Computed redesign of an antibody Fv against the MobB protein of a gammaproteobacterium

The surface covered by this antibody Fv is a mixed one: greasy helix residues lie beside exposed lysines and arginines, and a nearby loop carries an acidic residue. It belongs to molybdopterin-guanine dinucleotide biosynthesis protein B (MobB). Every structure and every verdict below was computed by a model, and none was measured at the bench.

Target, MobB: MINAPIPVLGFAARSGTGKTTLLEKLIPLLKASGLRVGLIKKSHHDIEIDRPGKDSYRLRQAGAATVLLCSPYRRAIIVEHDMQKEPDLCEELAQIDQQGLDIILVEGFKDANIPKIELHRKQRDNPLEFRNDPSIIALASDNGPIPDTNIPHLDINNAGQIRDFILSYMQTARITE
Starting binder, heavy chain (HC) then light chain (LC): VH: EVQLVESGGGLVQPGGSLRLSCAASGFTLSGYLMSWVRQAPGKGLEWVSVIDFDGNTYYADSVKGRFTISRHNSKNTLYLQMNSLRAEDTAVYYCARLDFPYDVWGQGTTVTVSS VL: DIVMTQSPSFLSASVGDRVTITCRASQGIHKLLAWYQQKPGKAPKLLIYAKDRLASGVPSRFSGSGSGTEFTLTISSLQPEDFATYYCQQTLSTYSPTFGQGTKLEIK

The two are predicted to dock like this:
Amino acid sequence: MINAPIPVLGFAARSGTGKTTLLEKLIPLLKASGLRVGLIKKSHHDIEIDRPGKDSYRLRQAGAATVLLCSPYRRAIIVEHDMQKEPDLCEELAQIDQQGLDIILVEGFKDANIPKIELHRKQRDNPLEFRNDPSIIALASDNGPIPDTNIPHLDINNAGQIRDFILSYMQTARITE
Amino acid sequence: EVQLVESGGGLVQPGGSLRLSCAASGFTLSGYLMSWVRQAPGKGLEWVSVIDFDGNTYYADSVKGRFTISRHNSKNTLYLQMNSLRAEDTAVYYCARLDFPYDVWGQGTTVTVSS
Amino acid sequence: DIVMTQSPSFLSASVGDRVTITCRASQGIHKLLAWYQQKPGKAPKLLIYAKDRLASGVPSRFSGSGSGTEFTLTISSLQPEDFATYYCQQTLSTYSPTFGQGTKLEIK
Repeated sequence: MINAPIPVLGFAARSGTGKTTLLEKLIPLLKASGLRVGLIKKSHHDIEIDRPGKDSYRLRQAGAATVLLCSPYRRAIIVEHDMQKEPDLCEELAQIDQQGLDIILVEGFKDANIPKIELHRKQRDNPLEFRNDPSIIALASDNGPIPDTNIPHLDINNAGQIRDFILSYMQTARITE
Repeated sequence: EVQLVESGGGLVQPGGSLRLSCAASGFTLSGYLMSWVRQAPGKGLEWVSVIDFDGNTYYADSVKGRFTISRHNSKNTLYLQMNSLRAEDTAVYYCARLDFPYDVWGQGTTVTVSS
Repeated sequence: DIVMTQSPSFLSASVGDRVTITCRASQGIHKLLAWYQQKPGKAPKLLIYAKDRLASGVPSRFSGSGSGTEFTLTISSLQPEDFATYYCQQTLSTYSPTFGQGTKLEIK
């Protein structure tokens, strides 16, 4: 398991399972409890969050390897890779400022050795991975009872139940700190 | 500027009905969990009801079946419909936004249930 | 339901005093505890969340501590504007947070 100073929790899901929709509900629920939530999201696409024509965009295009935008409201950091490389979760965890956060949620990085909730919809008919992946600590699905399930089985459509599971997990994960 | 303003309180007889309103400004109400919290005279705070982003509603046992929380997104307004009112429902009713617990509160509106 | 119990229920103190208010949960709640201040005729105001994080605009003389089932709010040097009623709240429960009964802090 990747070692981090605060809980790190992934989501194992196939495309179209509703992972982003669930996270859009879970983050506000965790915030309503008083928690600060970090997010790491892997993208397979070239990402651009700056606007063409802005000074920061122009200076990055001119070759600045790192641009830090700061304001009273937020900070943004853009780091250019000289060569394409596959993102590594351990390296990306080292980049996020974990001070003041309570949990980091991870979208993507399906092969990373972190605790994960598997998301499954019966309509998608994808294989269940939890039987072969010990890093999966719970299944959230819309299936009825599933035989030989040795991990918690949650309702993928019940964000409150999943939030309660996450809080229980965070309590257990903090005992070793 | 983020603000919540309650209205609709008043004097009502036992068994009567009242609808409270909470107008939100400076933020979009449907993007947050929204709650009603009440305080009887000289007493502490008591959670009453909450509505989530999907419109799911939850209630304290003391009001379940009698009170209904709802919202009107285009008016940016939260409601509490109170039916079958009892003397013990007499309180100041606050609406509150949940972000880092109750980070924004309204000023409250007073409901008095008296014969 | 998770029962939150505050002590003392009433506290008399002078300007400049250090005061401590305690809150006990009927079960473990990690750090999922908030503190509110309420002045007469006013709505509650969030002071502290996640046991020890100050809300925006709250003076540094306020601090929180504790974990699990026992938590404290400390005012290091009491000011005239601090005389109020203080409430703790657990936020572990999905959609149904509960409050302590309150601690009234009055001028001695």

Binder residues are numbered sequentially along each chain, not by an antibody numbering scheme. In the starting model, the HC reached the target helix through Leu33 and Phe53, which lay against target Leu29, while HC Asp54 and Asp99 formed salt bridges with target Lys25 and Lys31. HC Phe100 covered target Lys31 and Gly34. On the LC, Leu32 sat among target Ser33, Leu35 and Leu167, Lys31 and Arg53 paired with target Asp102, and the third CDR ran along target Ser33 and Arg163. This design was the first reference, and a candidate replaced it only when predicted to bind better.

1. The first candidate carried H30W in the first CDR of the LC. Binding verdict for H30W in the binder: improved, by prediction, so it became the reference. His30 had used its side chain to hydrogen-bond to the backbone of target Leu167 and to Gln171. Trp30 gave up both bonds and instead lay against target Leu35, Gln171 and Arg174. Elsewhere, HC Phe100 gained a backbone hydrogen bond with target Lys31, HC Asp99 lost one with Ala32, and LC Tyr95 moved off Leu29. The likely reason is that a large aromatic side chain buries more surface here than histidine does.

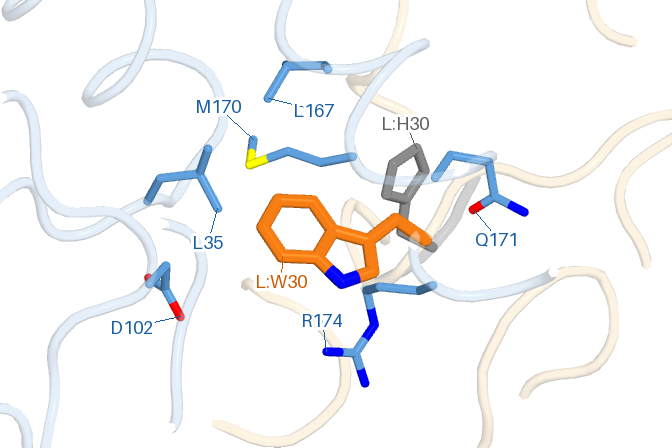
LC H30W, with the old side chain in gray, the new one in orange and target residues Leu35, Asp102, Leu167, Met170, Gln171 and Arg174 in blue. Dashes in these pictures mark polar contacts in a single prediction; the description keeps to bonds found in a majority of the models.

2. The next candidate carried F53R in the second CDR of the HC. Judged against the reference, the F53R variant's predicted hold on the target was far looser, and the reference stayed. Phe53 had rested against target Lys25 and Pro28. With Arg53 the model could no longer place the binder reliably, so no new contacts can be read. Arginine probably suits this spot poorly because it brings a positive charge towards Lys25.

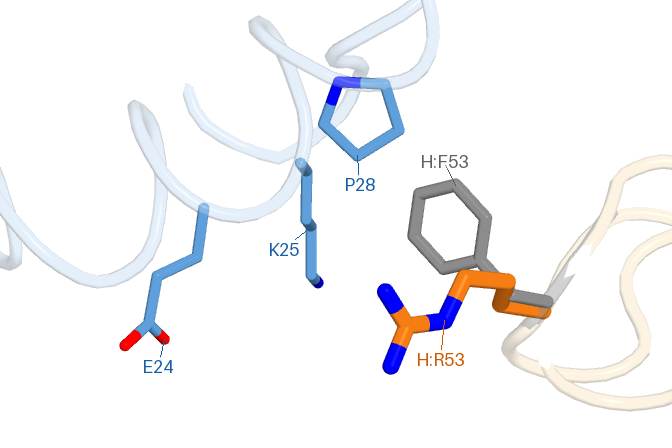
HC F53R, with the variant laid onto the earlier design's pose, near target residues Glu24, Lys25 and Pro28.

3. This candidate carried Y49W, at a framework position of the LC that touches the target. What Y49W was predicted to do to binding was leave it about as it was, and the reference was kept. Tyr49 had lain against target Gly34 and hydrogen-bonded to Arg36; Trp49 kept the first contact and lost the second. The whole pose also shifted. HC Tyr58 gained a hydrogen bond to target Asn158 and HC Phe100 reached Leu29 and Ala32, but HC Leu33 left Leu29, HC Phe53 left Pro28 and HC Asp99 lost its salt bridge with Lys31. These gains and losses may roughly have cancelled.

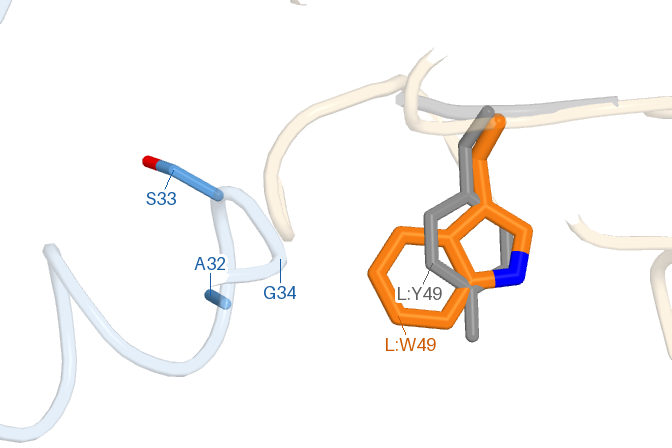
LC Y49W, with the old binder laid onto the new pose, near target residues Ala32, Ser33 and Gly34.

4. Two LC replacements came together here, G28L in the first CDR and Y95H in the third. Binding verdict for G28L+Y95H in the binder: steady, as modelled, with no change of reference. Gly28 had only grazed target Gln171, whereas Leu28 lay against it and made a hydrogen bond to it through its own backbone. Tyr95 had been a marginal neighbor of target Leu29 and Gly160, and His95 was equally marginal beside Gly160 and Arg163. The added contact at position 28 brought no visible benefit, and the pairing hides whether His95 offset one.

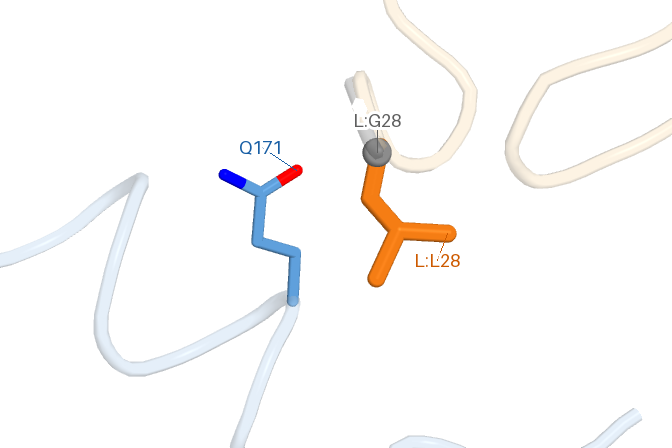
LC G28L, near target residue Gln171.

5. The third CDR of the LC changed again, this time with S93D+T94I. Judged against the reference, the S93D+T94I variant's hold on the target was predicted to be far firmer, and it became the new reference. Thr94 had hydrogen-bonded to target Arg163. Ile94 dropped that bond and nestled against Leu29, Ala32, Ser33 and Arg163. Ser93 had only brushed Arg163, and Asp93 made no lasting contact. Some contacts were lost elsewhere, including the packing of LC Leu92 against Leu167 and the backbone bond between HC Phe100 and Lys31. A greasy side chain beside Leu29 and Ala32 is the likeliest source of the gain, though Asp93 was never tested alone.

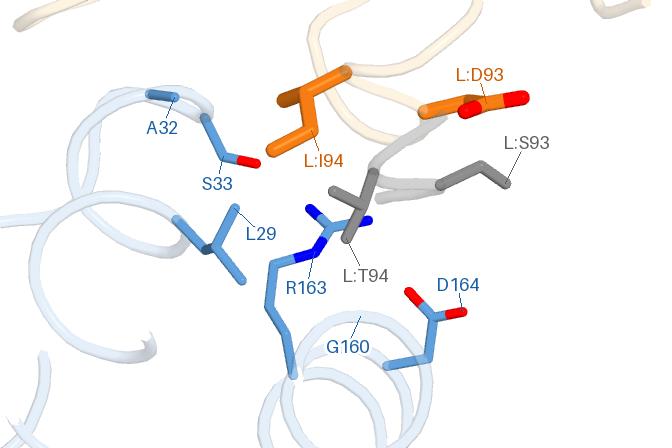
LC S93D and T94I, near target residues Leu29, Ala32, Ser33, Gly160, Arg163 and Asp164.

6. The next candidate carried F100Y in the third CDR of the HC. What F100Y was expected to do to binding was leave it much the same, so the reference did not move. Phe100 had covered target Lys31, Gly34 and Arg36. Tyr100 kept all of these, reached Leu35 as well, and shared a backbone hydrogen bond with Lys31. The two side chains are both large and aromatic, which probably explains the small difference.

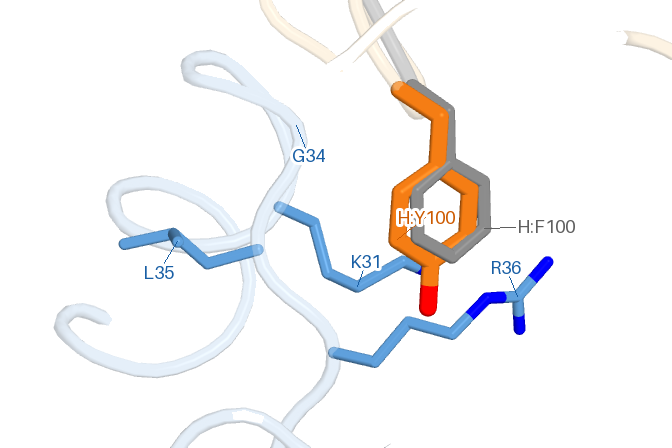
HC F100Y, near target residues Lys31, Gly34, Leu35 and Arg36.

7. F100Y returned here in company, with F53I and D103N also in the HC and Y95F in the LC. Binding verdict for F53I+F100Y+D103N+Y95F in the binder: improved, by prediction, and this candidate became the reference. Ile53 kept target Pro28 but gave up the Lys25 and Leu29 contacts of Phe53. Tyr100 now lay against Ala32, Ser33 and Gly34, with its backbone bonded to Lys31. Position 103 touched nothing before or after. LC Phe95 settled against Leu29, which Tyr95 had scarcely reached, and LC Arg53 gained a hydrogen bond to the backbone of Gly34. Against this, HC Leu98 and Pro101 lost their contacts. The less polar Phe95 may have helped beside Leu29, but no variant separates the four replacements; F100Y alone had made little difference in the previous reference.

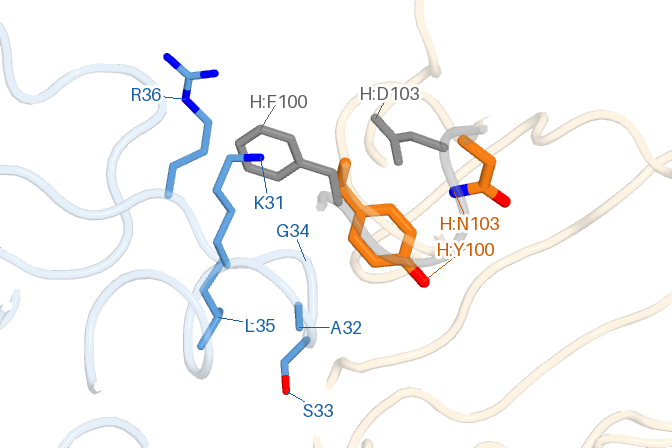
HC F100Y and D103N, near target residues Lys31, Ala32, Ser33, Gly34, Leu35 and Arg36.

8. Four replacements arrived at once, Y100A in the HC and L32F, R53K and F95S in the LC. Judged against the reference, the Y100A+L32F+R53K+F95S variant's predicted hold was far looser, and the reference stayed. Tyr100 had covered Ala32, Ser33 and Gly34; Leu32 had sat among Ser33, Leu35 and Leu167; Arg53 had bonded to the Gly34 backbone and paired with Asp102; Phe95 had lain against Leu29. The model could not settle on a pose for the variant. Y100A and F95S both strip away bulky side chains, a plausible cause, but the blame cannot be divided.

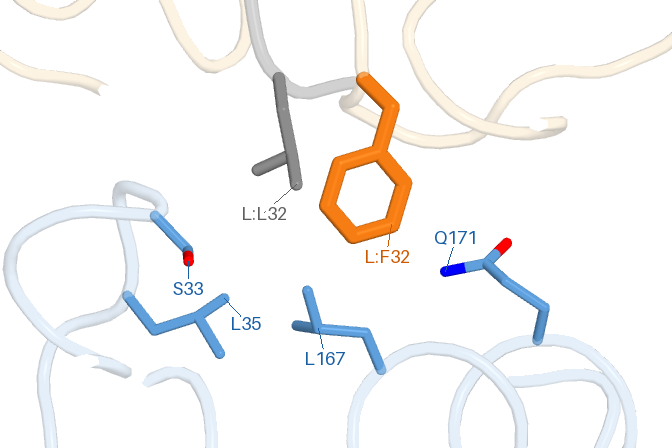
LC L32F, near target residues Ser33, Leu35, Leu167 and Gln171.

9. A single LC replacement followed in the first CDR, K31N. What K31N was predicted to do to binding was weaken it, and the reference was retained. Lys31 had formed a salt bridge with target Asp102, while Asn31 made no steady contact. LC Arg53 did spread onto target Arg36, evidently without making up the difference. Asparagine carries no charge to offer Asp102, which probably accounts for the loss.

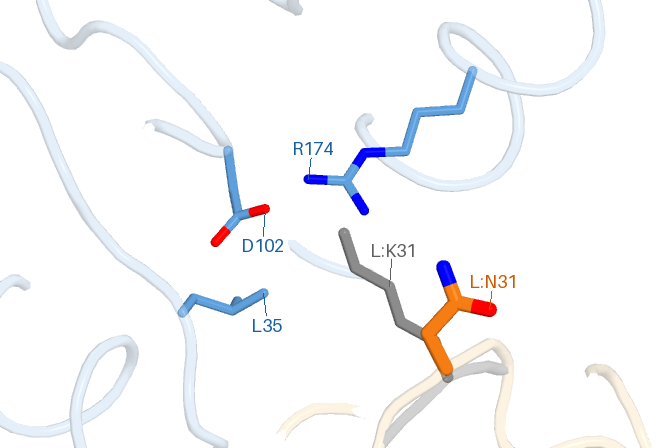
LC K31N, near target residues Leu35, Asp102 and Arg174.

10. The next candidate paired W30Y with L92Y, both in the LC. Binding verdict for W30Y+L92Y in the binder: steady, by prediction, and the reference remained. Tyr30 kept the contacts of Trp30 with target Met170 and Gln171 but lost Leu35. Tyr92 preserved the backbone hydrogen bond to Arg163 and added contact with Leu167. Tyrosine is also a large aromatic, so position 30 may accept either, although a cost there could have been masked by a gain at 92.

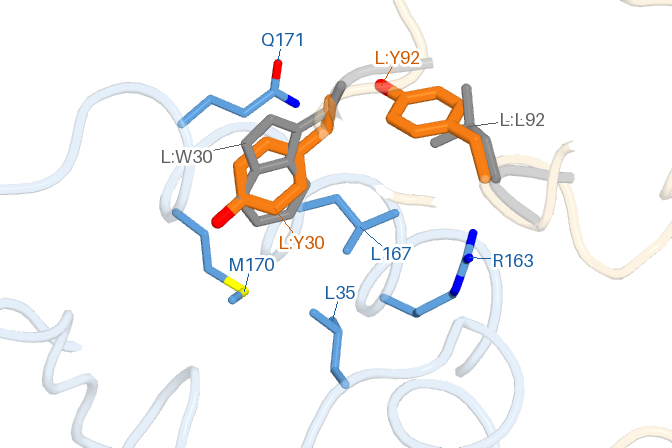
LC W30Y and L92Y, near target residues Leu35, Arg163, Leu167, Met170 and Gln171.

11. L32F was now tried alone in the LC. Judged against the reference, the L32F variant's predicted hold on the target was looser, so nothing was carried forward. Phe32 touched the same residues as Leu32, namely Ser33, Leu35 and Leu167, so its own contacts do not explain the result. Around it, LC Trp30 lost Leu35 and LC Lys31 came close to target Arg174. That meeting of like charges may be part of the cost.

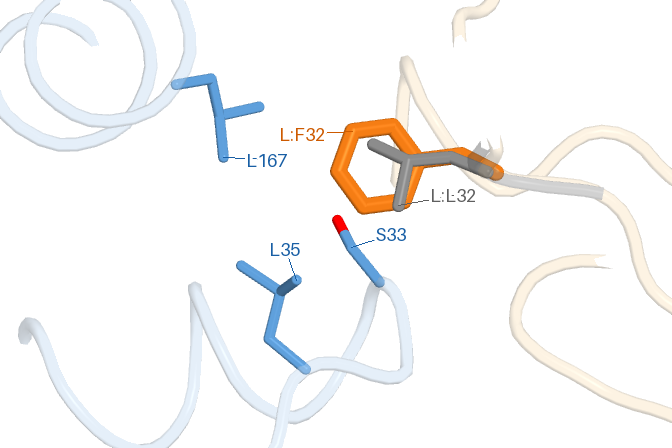
LC L32F, near target residues Ser33, Leu35 and Leu167.

12. This candidate carried L29F in the first CDR of the HC. What L29F was modelled to do to binding was leave it essentially as it was, and the reference stood. Neither Leu29 nor Phe29 of the HC made steady contact with the target, which fits the lack of effect.

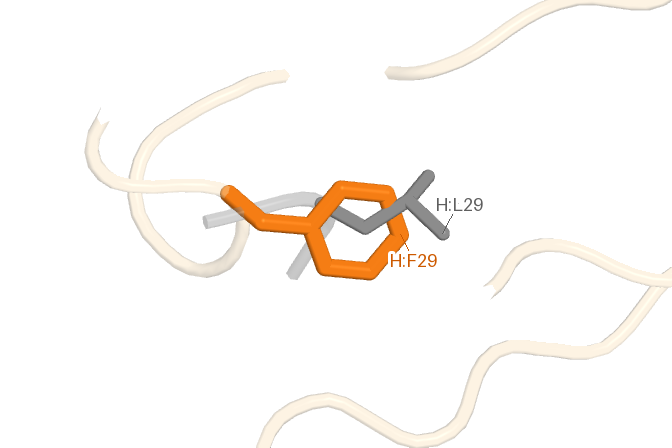
HC L29F, with no target residue close enough to be drawn.

13. Position 100 of the HC came up again, with Y100L. Binding verdict for Y100L in the binder: steady, as computed, and the reference was unchanged. Tyr100 had rested on Ala32, Ser33 and Gly34; Leu100 lay over Lys31, Gly34, Leu35 and Arg36, still with a backbone hydrogen bond to Lys31. It seems that a sizeable hydrophobic side chain is enough here, aromatic or not.

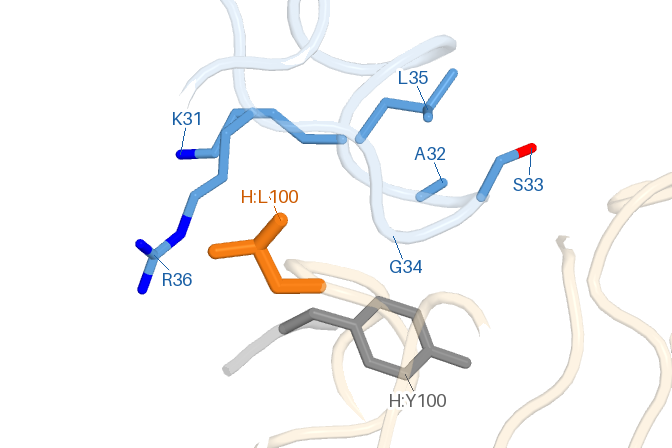
HC Y100L, near target residues Lys31, Ala32, Ser33, Gly34, Leu35 and Arg36.

14. The second CDR of the HC then received D54Y. Judged against the reference, the D54Y variant's hold on the target was predicted to be looser, and the reference was kept. Asp54 had both touched target Lys25 and formed a salt bridge with it. Tyr54 still touched the lysine but could not supply the negative charge, the probable reason for the loss.

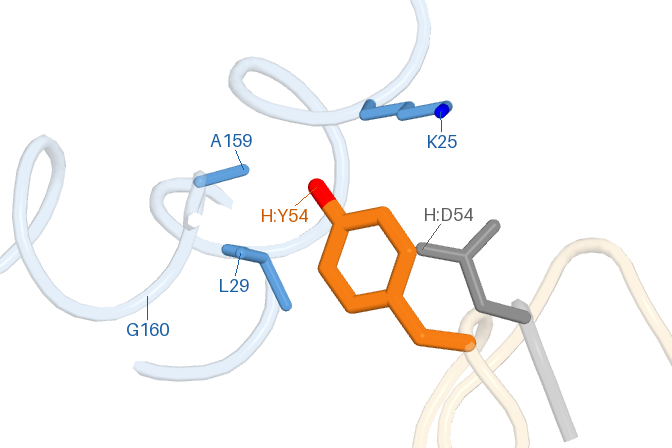
HC D54Y, near target residues Lys25, Leu29, Ala159 and Gly160.

15. The last candidate combined L33A in the HC with Y49D, R53A and I94V in the LC. What L33A+Y49D+R53A+I94V was predicted to do to binding was weaken it severely, so the reference survived. Leu33 had lain against Leu29 and Ala32, Tyr49 against Gly34, and Ile94 against Leu29, Ala32, Ser33 and Arg163, while Arg53 had held Asp102 and the Gly34 backbone. No dependable pose remained. Losing the charge of Arg53 and the bulk of Leu33 would both be expected to hurt, but the shares cannot be told apart.

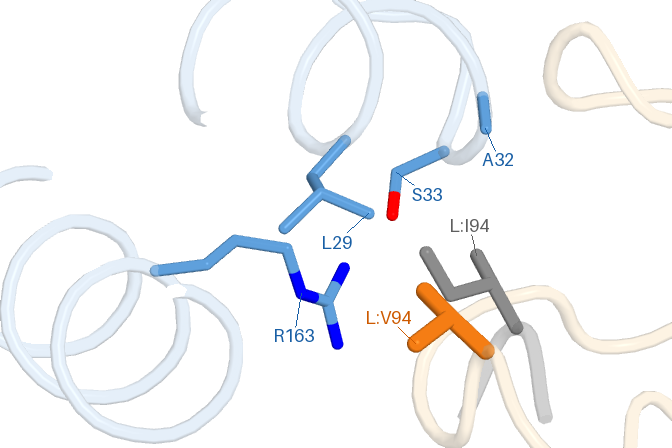
LC I94V, with the variant laid onto the earlier design's pose, near target residues Leu29, Ala32, Ser33 and Arg163.

The best design overall was therefore the candidate from trial 7. It differs from the start by F53I, F100Y and D103N in the HC and by H30W, S93D, T94I and Y95F in the LC. It was predicted to bind far better than the starting design, with a confidently modelled interface.

Final binder, HC then LC: VH: EVQLVESGGGLVQPGGSLRLSCAASGFTLSGYLMSWVRQAPGKGLEWVSVIDIDGNTYYADSVKGRFTISRHNSKNTLYLQMNSLRAEDTAVYYCARLDYPYNVWGQGTTVTVSS VL: DIVMTQSPSFLSASVGDRVTITCRASQGIWKLLAWYQQKPGKAPKLLIYAKDRLASGVPSRFSGSGSGTEFTLTISSLQPEDFATYYCQQTLDIFSPTFGQGTKLEIK

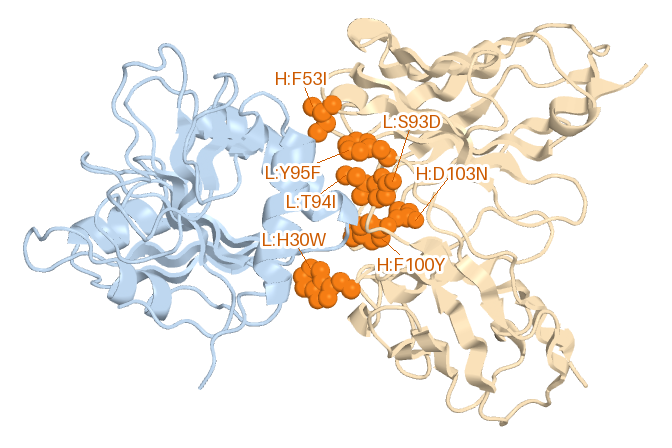
The whole final complex, with the target in pale blue, the binder in pale orange and the side chains that differ from the start as orange spheres.

Taken together, the predictions favor a binder that matches this surface patch by patch. Around target Leu29 and Ala32 they favor greasy side chains: isoleucine at LC 94 came with the largest gain, and leucine at HC 33 and phenylalanine at LC 95 lie against the same helix, though neither was tested alone. HC 100 appears to want bulk, since phenylalanine, tyrosine and leucine fared alike there. At LC 30 a large aromatic looks better than histidine, and at LC 32 leucine is preferred to phenylalanine. Charge matters at the edges. An acid at HC 54 suits target Lys25, and a lysine at LC 31 suits Asp102; LC Arg53 pairs with that same aspartate, but was replaced only in groups. What to avoid, on these predictions, is arginine at HC 53, near Lys25, and neutral replacements at HC 54 or LC 31. Stripping several contact side chains at once also looks costly, although those trials cannot say which loss mattered most.